The binder covers a surface of a Sphingomonas PqqD family protein made of largely hydrophobic strands and the helices beside them. The binder is a nanobody, numbered sequentially along its chain rather than by an antibody scheme. Every structure and binding outcome here comes from computation, and none from measurement.

Target, possibly one domain of the protein: MPAAMASIRYVRAKELLEAKLGDELVALDVEGGHCFGFNAVAADIWQLLDRPIAFDALHHALTGQYEVDADECRAELRSCLADLEAQGLVRIVSGDG

Starting nanobody: QVQLVESGGGLVQAGGSLRLSCAASGRTESIVFMGWFRQAPGKEREFVAAILVSGGITYYADSVKGRFTISRDNAKNTVYLQMNSLKPEDTAVYYCAAFVRLRDGHYVGGVTYWGQGTQVTVSS

The predicted pose of the binder on its target:
Amino acid sequence: MPAAMASIRYVRAKELLEAKLGDELVALDVEGGHCFGFNAVAADIWQLLDRPIAFDALHHALTGQYEVDADECRAELRSCLADLEAQGLVRIVSGDG
Amino acid sequence: QVQLVESGGGLVQAGGSLRLSCAASGRTESIVFMGWFRQAPGKEREFVAAILVSGGITYYADSVKGRFTISRDNAKNTVYLQMNSLKPEDTAVYYCAAFVRLRDGHYVGGVTYWGQGTQVTVSS
Repeated sequence: MPAAMASIRYVRAKELLEAKLGDELVALDVEGGHCFGFNAVAADIWQLLDRPIAFDALHHALTGQYEVDADECRAELRSCLADLEAQGLVRIVSGDG
Repeated sequence: QVQLVESGGGLVQAGGSLRLSCAASGRTESIVFMGWFRQAPGKEREFVAAILVSGGITYYADSVKGRFTISRDNAKNTVYLQMNSLKPEDTAVYYCAAFVRLRDGHYVGGVTYWGQGTQVTVSS
């Protein structure tokens, strides 16, 4: 990865009304009027996004919590972040700010 | 699929009250939130109130707190909006919404179903 890409961080782009449903999370974007469902893994990722965090730090946190193949975890994390970004729930902040 | 039918709108004088109802039918077991939004002429649709189906947690827009109450009849999949101390600025079409969580392995996202709306007009 280019050095600029390695410094990219992810952070929540919106505040949501959150409610736990077992180990999953449901949430309402009151400004947009949209509901989101987070399975157990996505809920854990969402919790880690309360402050800017790099992909590798997210990956490290998840592999520390779950007994999972590192490559499978990386693919799942990339997919989850893509879904969150597409929904406007996560924004990318760049650089060493 | 989920169908929503609103009722209870009308004309009322400022300071008056109205009670809106929204009955959900169809595949209602997957609904996680129900709520109310409103749209005044020339304005964007805005959030009014919502209730979590499981546990009954409620949320309100600041502009209606203390005046409006959302409630739900669990047995009938019906939500109500009790609107008290109505003001001319509450004039809008009120839309019921049902929020359905996607079940099939999705990390995020859901489907929102909307009613056709009911007009509330508050005269001064």

In the starting model, CDR1, CDR2 and framework side chains rest on the target's strands and a loop, around L17, A19, V26, L28 and V30. In CDR3, R101 forms a salt bridge with target E24, G109 pairs its backbone with target G37, and Y107 reaches the helix carrying target E76, S79 and C80. Each candidate is built on and compared with the reference, the best design so far, which begins as this nanobody.

F99S/G109S, both in CDR3, is predicted to be harmless, and the reference stays. Serine 99 still touches target C35, and serine 109 keeps the backbone hydrogen bond to target G37. Binder T112 gains hydrogen bonds to the backbone of target G33 and C35, with no net benefit.

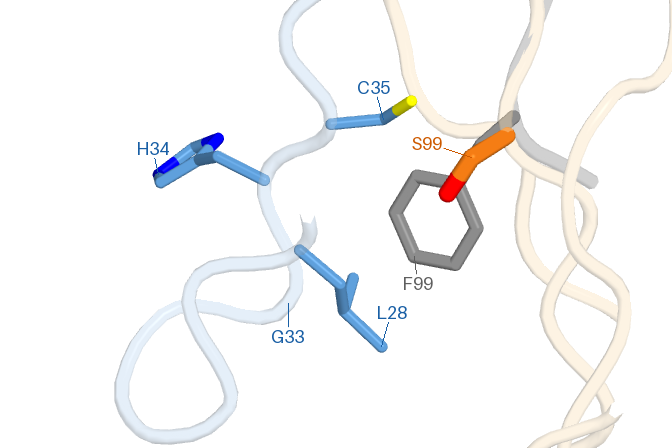
Binder F99S beside target L28, G33, H34 and C35, with the old side chain gray, the new one orange and target residues blue. Each close-up shows one of several predicted models, with close polar atoms joined by dashes; the discussion ignores those that don't recur across predictions.

L52M/F99Y underperforms in silico. In CDR2, methionine trades target A19 for L21, while the tyrosine extends from target C35 to F36 and G37, hydrogen-bonding to the G37 backbone. The framework shifts too, with binder F47 leaving target V30, so the new bond may come at the expense of fit elsewhere.

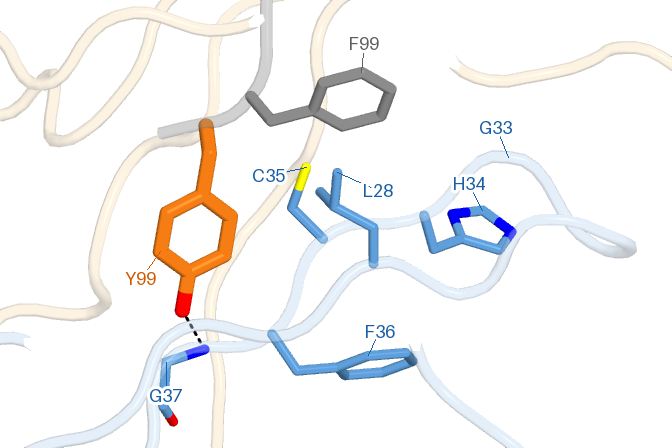
Binder F99Y with target L28 and the stretch from G33 to G37.

With L52N/Y107L, predicted affinity decreases. Asparagine also moves from target A19 to L21. The tyrosine at 107 spans target N39, E76, S79 and C80, whereas leucine holds only C80. Either the thinner helix contact or a polar group on the hydrophobic strand could be responsible.

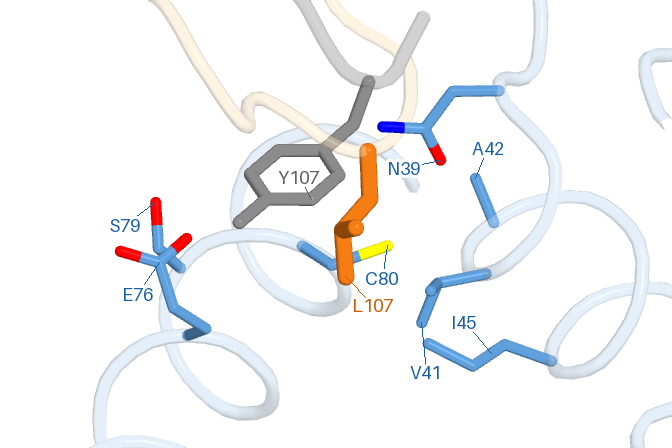
Binder Y107L near target N39, E76, S79 and C80.

Y107F/G110A is predicted to be harmful. Lacking the hydroxyl, the ring at 107 leaves its site for target F38. Alanine 110, where glycine has no steady contact, packs on target C35 and pairs with its backbone. These new contacts apparently do not make up for the vacated site.

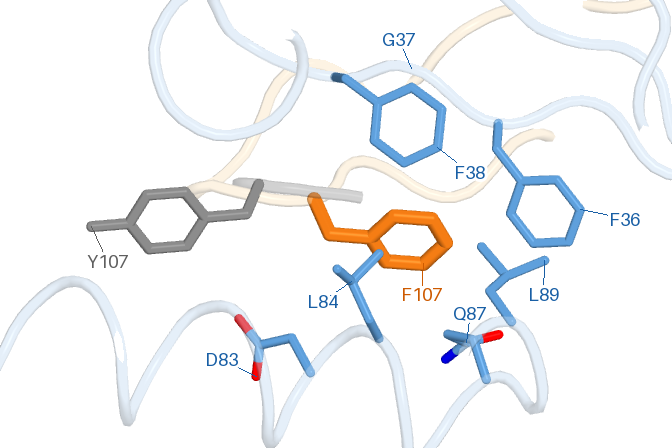
Binder Y107F among target F36, F38, D83 and L84.

L52P/F99W lowers predicted affinity. Proline keeps the contact with target A19, and tryptophan spreads from target C35 onto F36 and G37. The contacts do not explain the decline, though proline could strain CDR2 or the larger ring could crowd the strand.

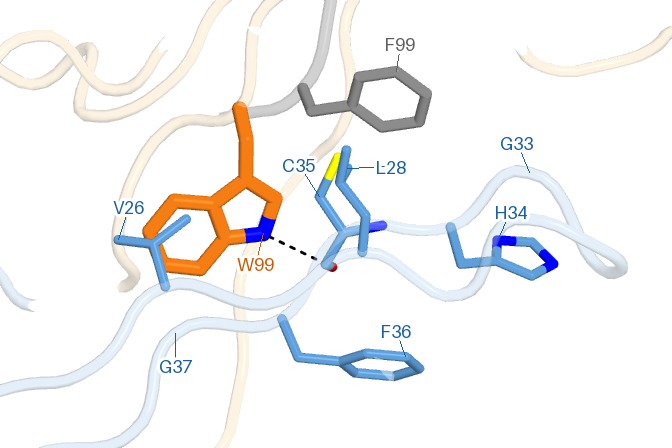
Binder F99W with target L28, C35, F36 and G37.

Y59W, on the CDR2 side, leaves predicted affinity about the same and is not adopted. Tryptophan keeps target L17 and adds A19, so this position seems to have room for a larger ring without profiting from it.

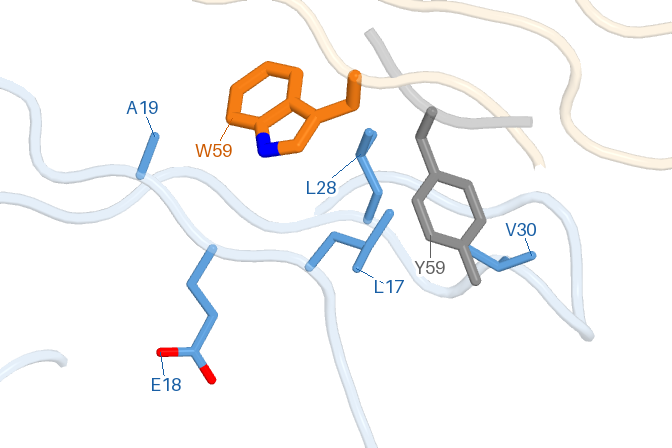
Binder Y59W beside target L17, E18 and A19.

F99Y/Y107K underperforms the reference in silico. The model cannot place this candidate with confidence, so nothing reliable can be said about what replaces the old rings' contacts with target C35 and the helix. Nearby acidic residues are evidently no guarantee that a lysine will help.

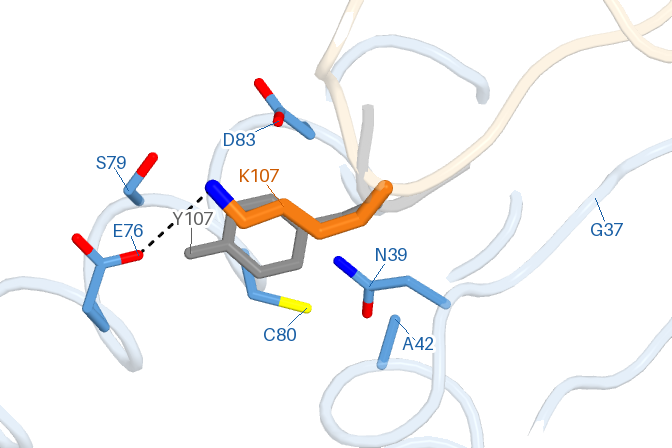
Binder Y107K with target N39, E76, C80 and D83.

For V32L/F99L, predicted affinity falls. Leucine 32 in CDR1 stays on target V26, as valine does, and leucine 99 keeps target C35 while adding F36. Both remain hydrophobic, and the contacts offer no clear cause.

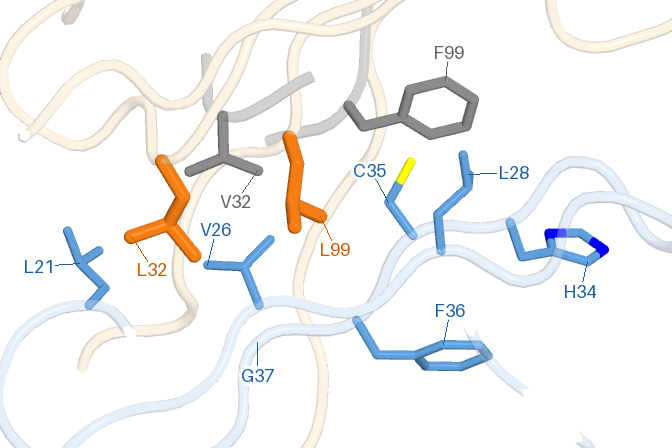
Binder V32L and F99L with target V26, L28, C35 and F36.

G109L/T112A is predicted to be harmful. The backbone hydrogen bond from 109 to target G37 disappears, and leucine only grazes that region. Alanine 112, like the threonine before it, makes little contact. A bulky side chain may keep CDR3 from lying against the strand edge.

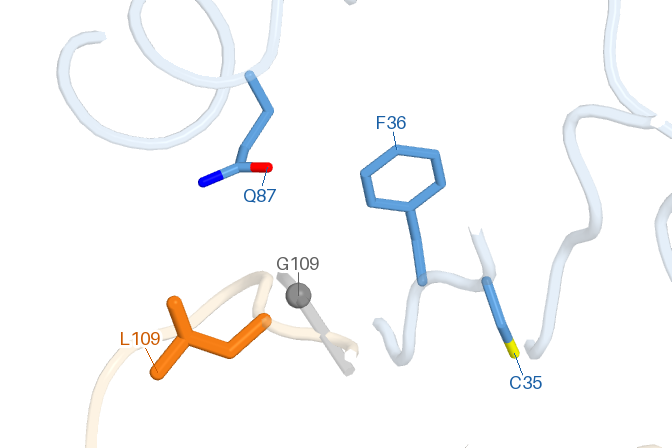
Binder G109L near target C35, F36 and Q87.

S54P/G109S outperforms in silico and becomes the reference. In CDR2, proline settles on target L21, which serine only brushes, a sensible pairing of nonpolar surfaces. Serine 109 preserves the backbone bond to target G37, while binder H106 and Y107 gain contact with target D83. Neither replacement is tested alone, so the credit cannot be divided.

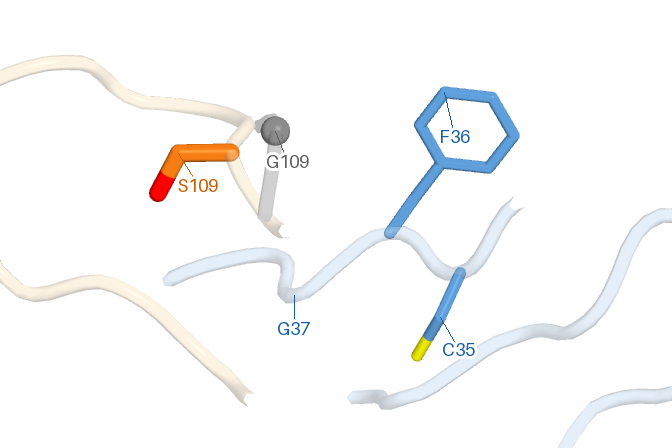
Binder G109S alongside target C35, F36 and G37.

With P54V/Y59L, predicted affinity decreases. Valine still meets target L21 and leucine still meets L17, but binder L52 loses target A19. The proline and the aromatic ring may help position CDR2 in a way these substitutes do not.

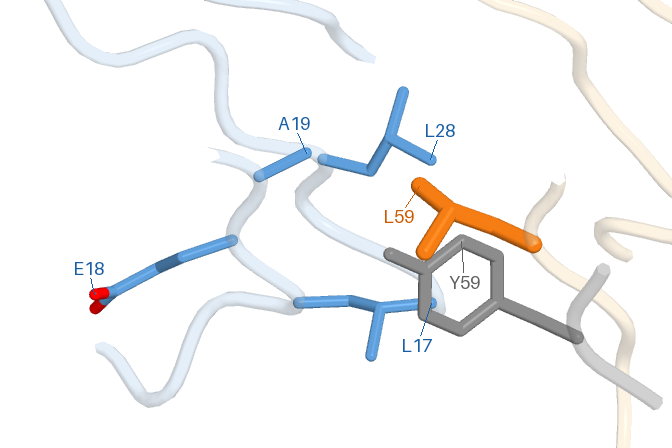
Binder Y59L with target L17, A19 and L28.

Y107V raises predicted affinity greatly and is carried forward. The tyrosine lies against target N39, V41 and the helix from E76 to D83, whereas valine packs into the hydrophobic patch of target F36, F38 and L84. Binder H106 gives up target D83 and takes over the backbone pairing with N39. Binder Y59 also gains a hydrogen bond to the backbone of target E18, and R101 reaches V26.

CDR3 appears to slide by one residue, so the helix site stays occupied while a compact, branched side chain fills the patch beside it. The earlier leucine, phenylalanine and lysine, each paired with another replacement, bring no such gain.

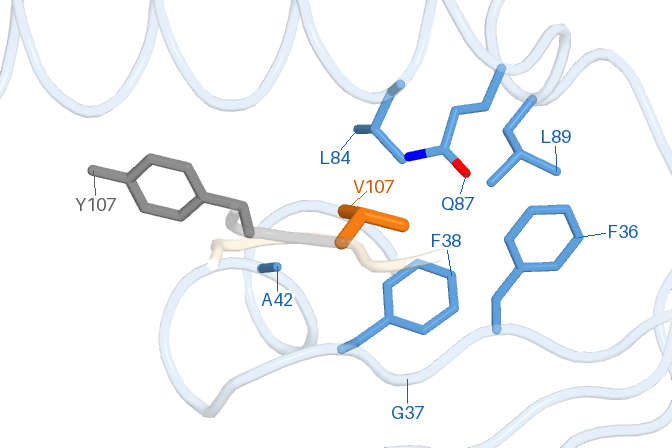
Binder Y107V among target F36, F38 and L84.

L52E is predicted to be very harmful. Glutamate still touches target A19, but it brings a charge onto a nonpolar surface, where shedding water is probably costly. A new hydrogen bond from binder H106 to target D83 does not compensate.

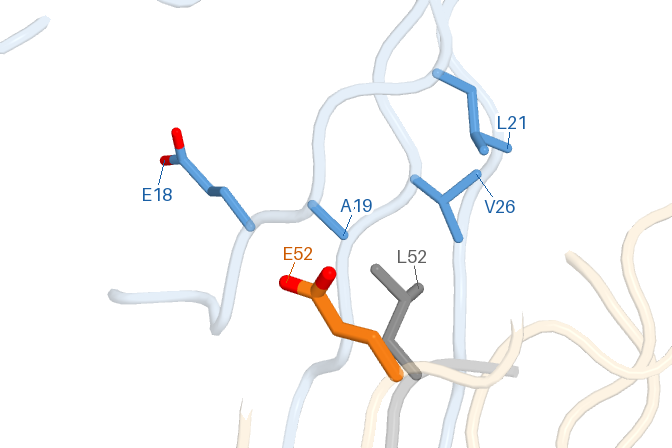
Binder L52E with target E18, A19, L21 and V26.

V32A/F99L underperforms by a wide margin in silico. Alanine hardly reaches target V26. In the current reference F99 covers target L28, G33, H34 and C35, and leucine drops G33, while binder V107 loses target F36. Shrinking both side chains plausibly loosens the hydrophobic packing.

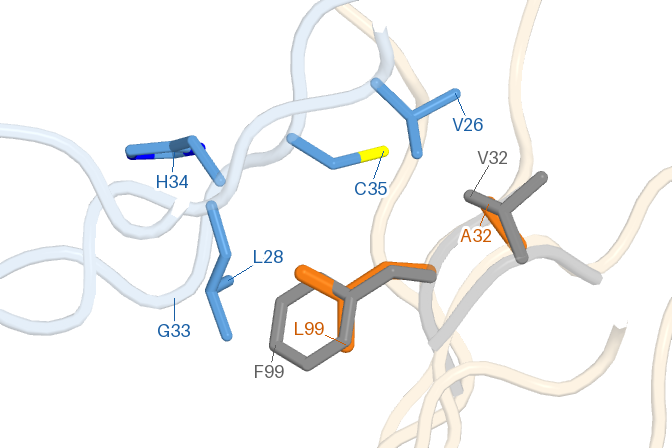
Binder V32A and F99L with target V26, L28, G33 and C35.

F33Y/G110Y lowers predicted affinity. In CDR1, residue 33 keeps target V26 but exchanges A27 and L28 for C35. Tyrosine 110 retains glycine's backbone pairing with target C35 and adds packing on V26 and C35 to G37. Binder R101 loses target V26 and G37, and L52 loses A19, suggesting that the added bulk displaces existing contacts.

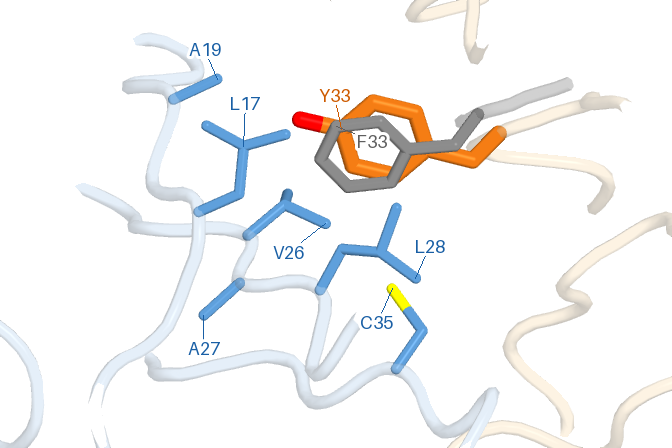
Binder F33Y with target V26, A27, L28 and C35.

V32Y/G110D decreases predicted affinity sharply. Tyrosine stays on target V26, but binder R101 loses its hold on that residue. Aspartate keeps the backbone pairing and sets a charged group against target C35. Crowding and a partly buried charge are both possible causes.

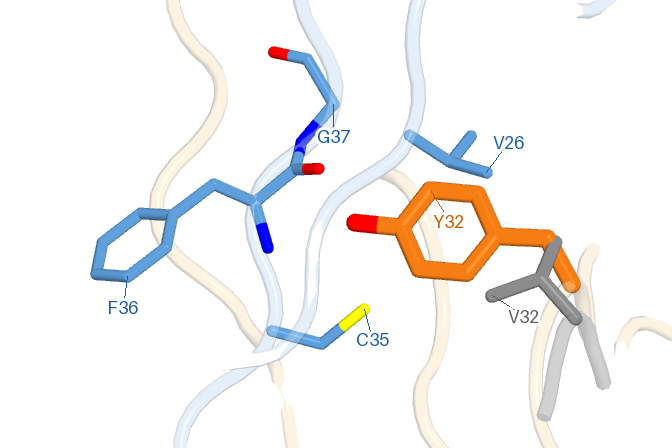
Binder V32Y near target V26, C35, F36 and G37.

H106Y/S109P is predicted to be helpful and becomes the reference. Tyrosine keeps histidine's backbone pairing with target N39, its hydrogen bond to E76 and its helix packing. It gives up the other hydrogen bond to N39 but adds V41 and a backbone bond to D83, much as Y107 once did. Proline keeps target F36 and adds Q87, and binder V107 now also engages D83. A fuller helix site and a stiffer loop could each contribute.

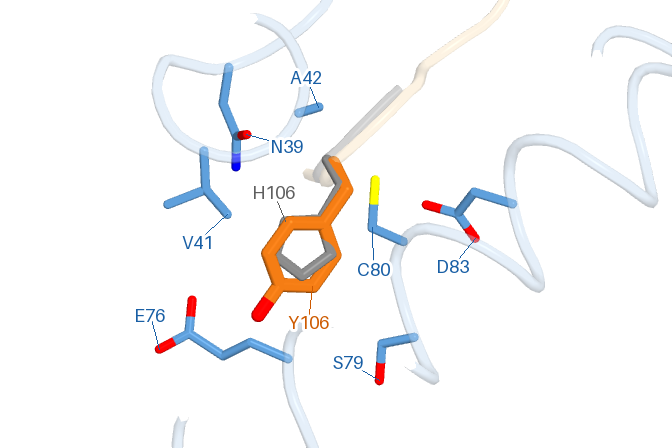
Binder H106Y with target N39, V41, E76, S79, C80 and D83.

With G110S, predicted affinity drops steeply. Serine keeps the backbone pairing with target C35 and even adds packing and another hydrogen bond there. Yet binder F33 loses target A27, R101 loses V26, and R103 loses its salt bridge with E24. Even a small side chain here seems to disturb the surrounding interface, which fits the declines with alanine, tyrosine and aspartate.

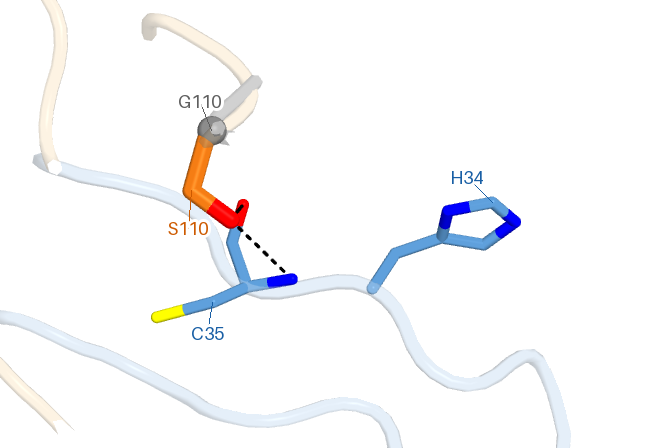
Binder G110S beside target H34 and C35.

Y106N/T112P is predicted to be strongly harmful. Asparagine still hydrogen-bonds to target N39 and E76, but the ring's packing on V41, E76 and S79 is gone. Proline removes the bond from 112 to the backbone of target G33, and binder V107 loses target F36 and its backbone bond to D83. CDR3 probably loosens at both ends of its contact.

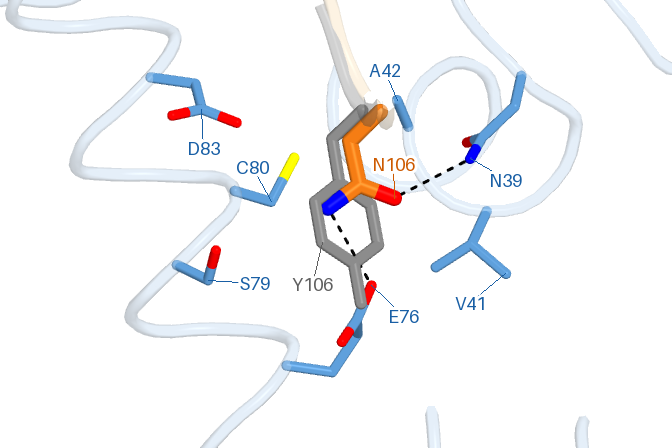
Binder Y106N with target N39, V41, E76, S79 and C80.

The best design overall is the reference established by H106Y/S109P. Relative to the start it carries S54P, H106Y, Y107V and G109P, and it far outperforms that nanobody in silico, with a confidently modelled interface.

Final nanobody: QVQLVESGGGLVQAGGSLRLSCAASGRTESIVFMGWFRQAPGKEREFVAAILVPGGITYYADSVKGRFTISRDNAKNTVYLQMNSLKPEDTAVYYCAAFVRLRDGYVVPGVTYWGQGTQVTVSS

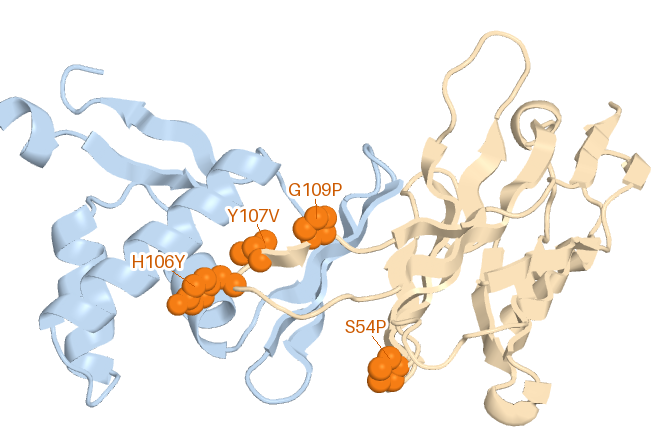
The whole final complex, with the target pale blue, the binder pale orange and side chains that differ from the start as orange spheres.

The predictions favor a CDR3 that runs along the target's strand edge, with the backbones of binder 106, 108 and 110 paired to target N39, G37 and C35, and T112 bonded to G33. They favor tyrosine at 106 against target V41 and the E76 to D83 helix, and a compact valine at 107 on target F36, F38 and L84. Position 110 is best left as glycine. At 109, proline and serine appear in improved designs, while the leucine candidate fares worse. Binder R101 and R103 complement target E24, though neither is varied here.

Across the strands, the models favor nonpolar side chains: binder V32 and F33 on target V26 to L28, L52 on A19, P54 on L21, an aromatic 59 on L17, and F99 between L28 and C35. Much of that evidence comes from paired replacements, and serine at 99 is tolerated in one early candidate. The clearest things to avoid are a negative charge at 52 and a side chain at 110, along with extra local contacts that cost the interface its existing fit.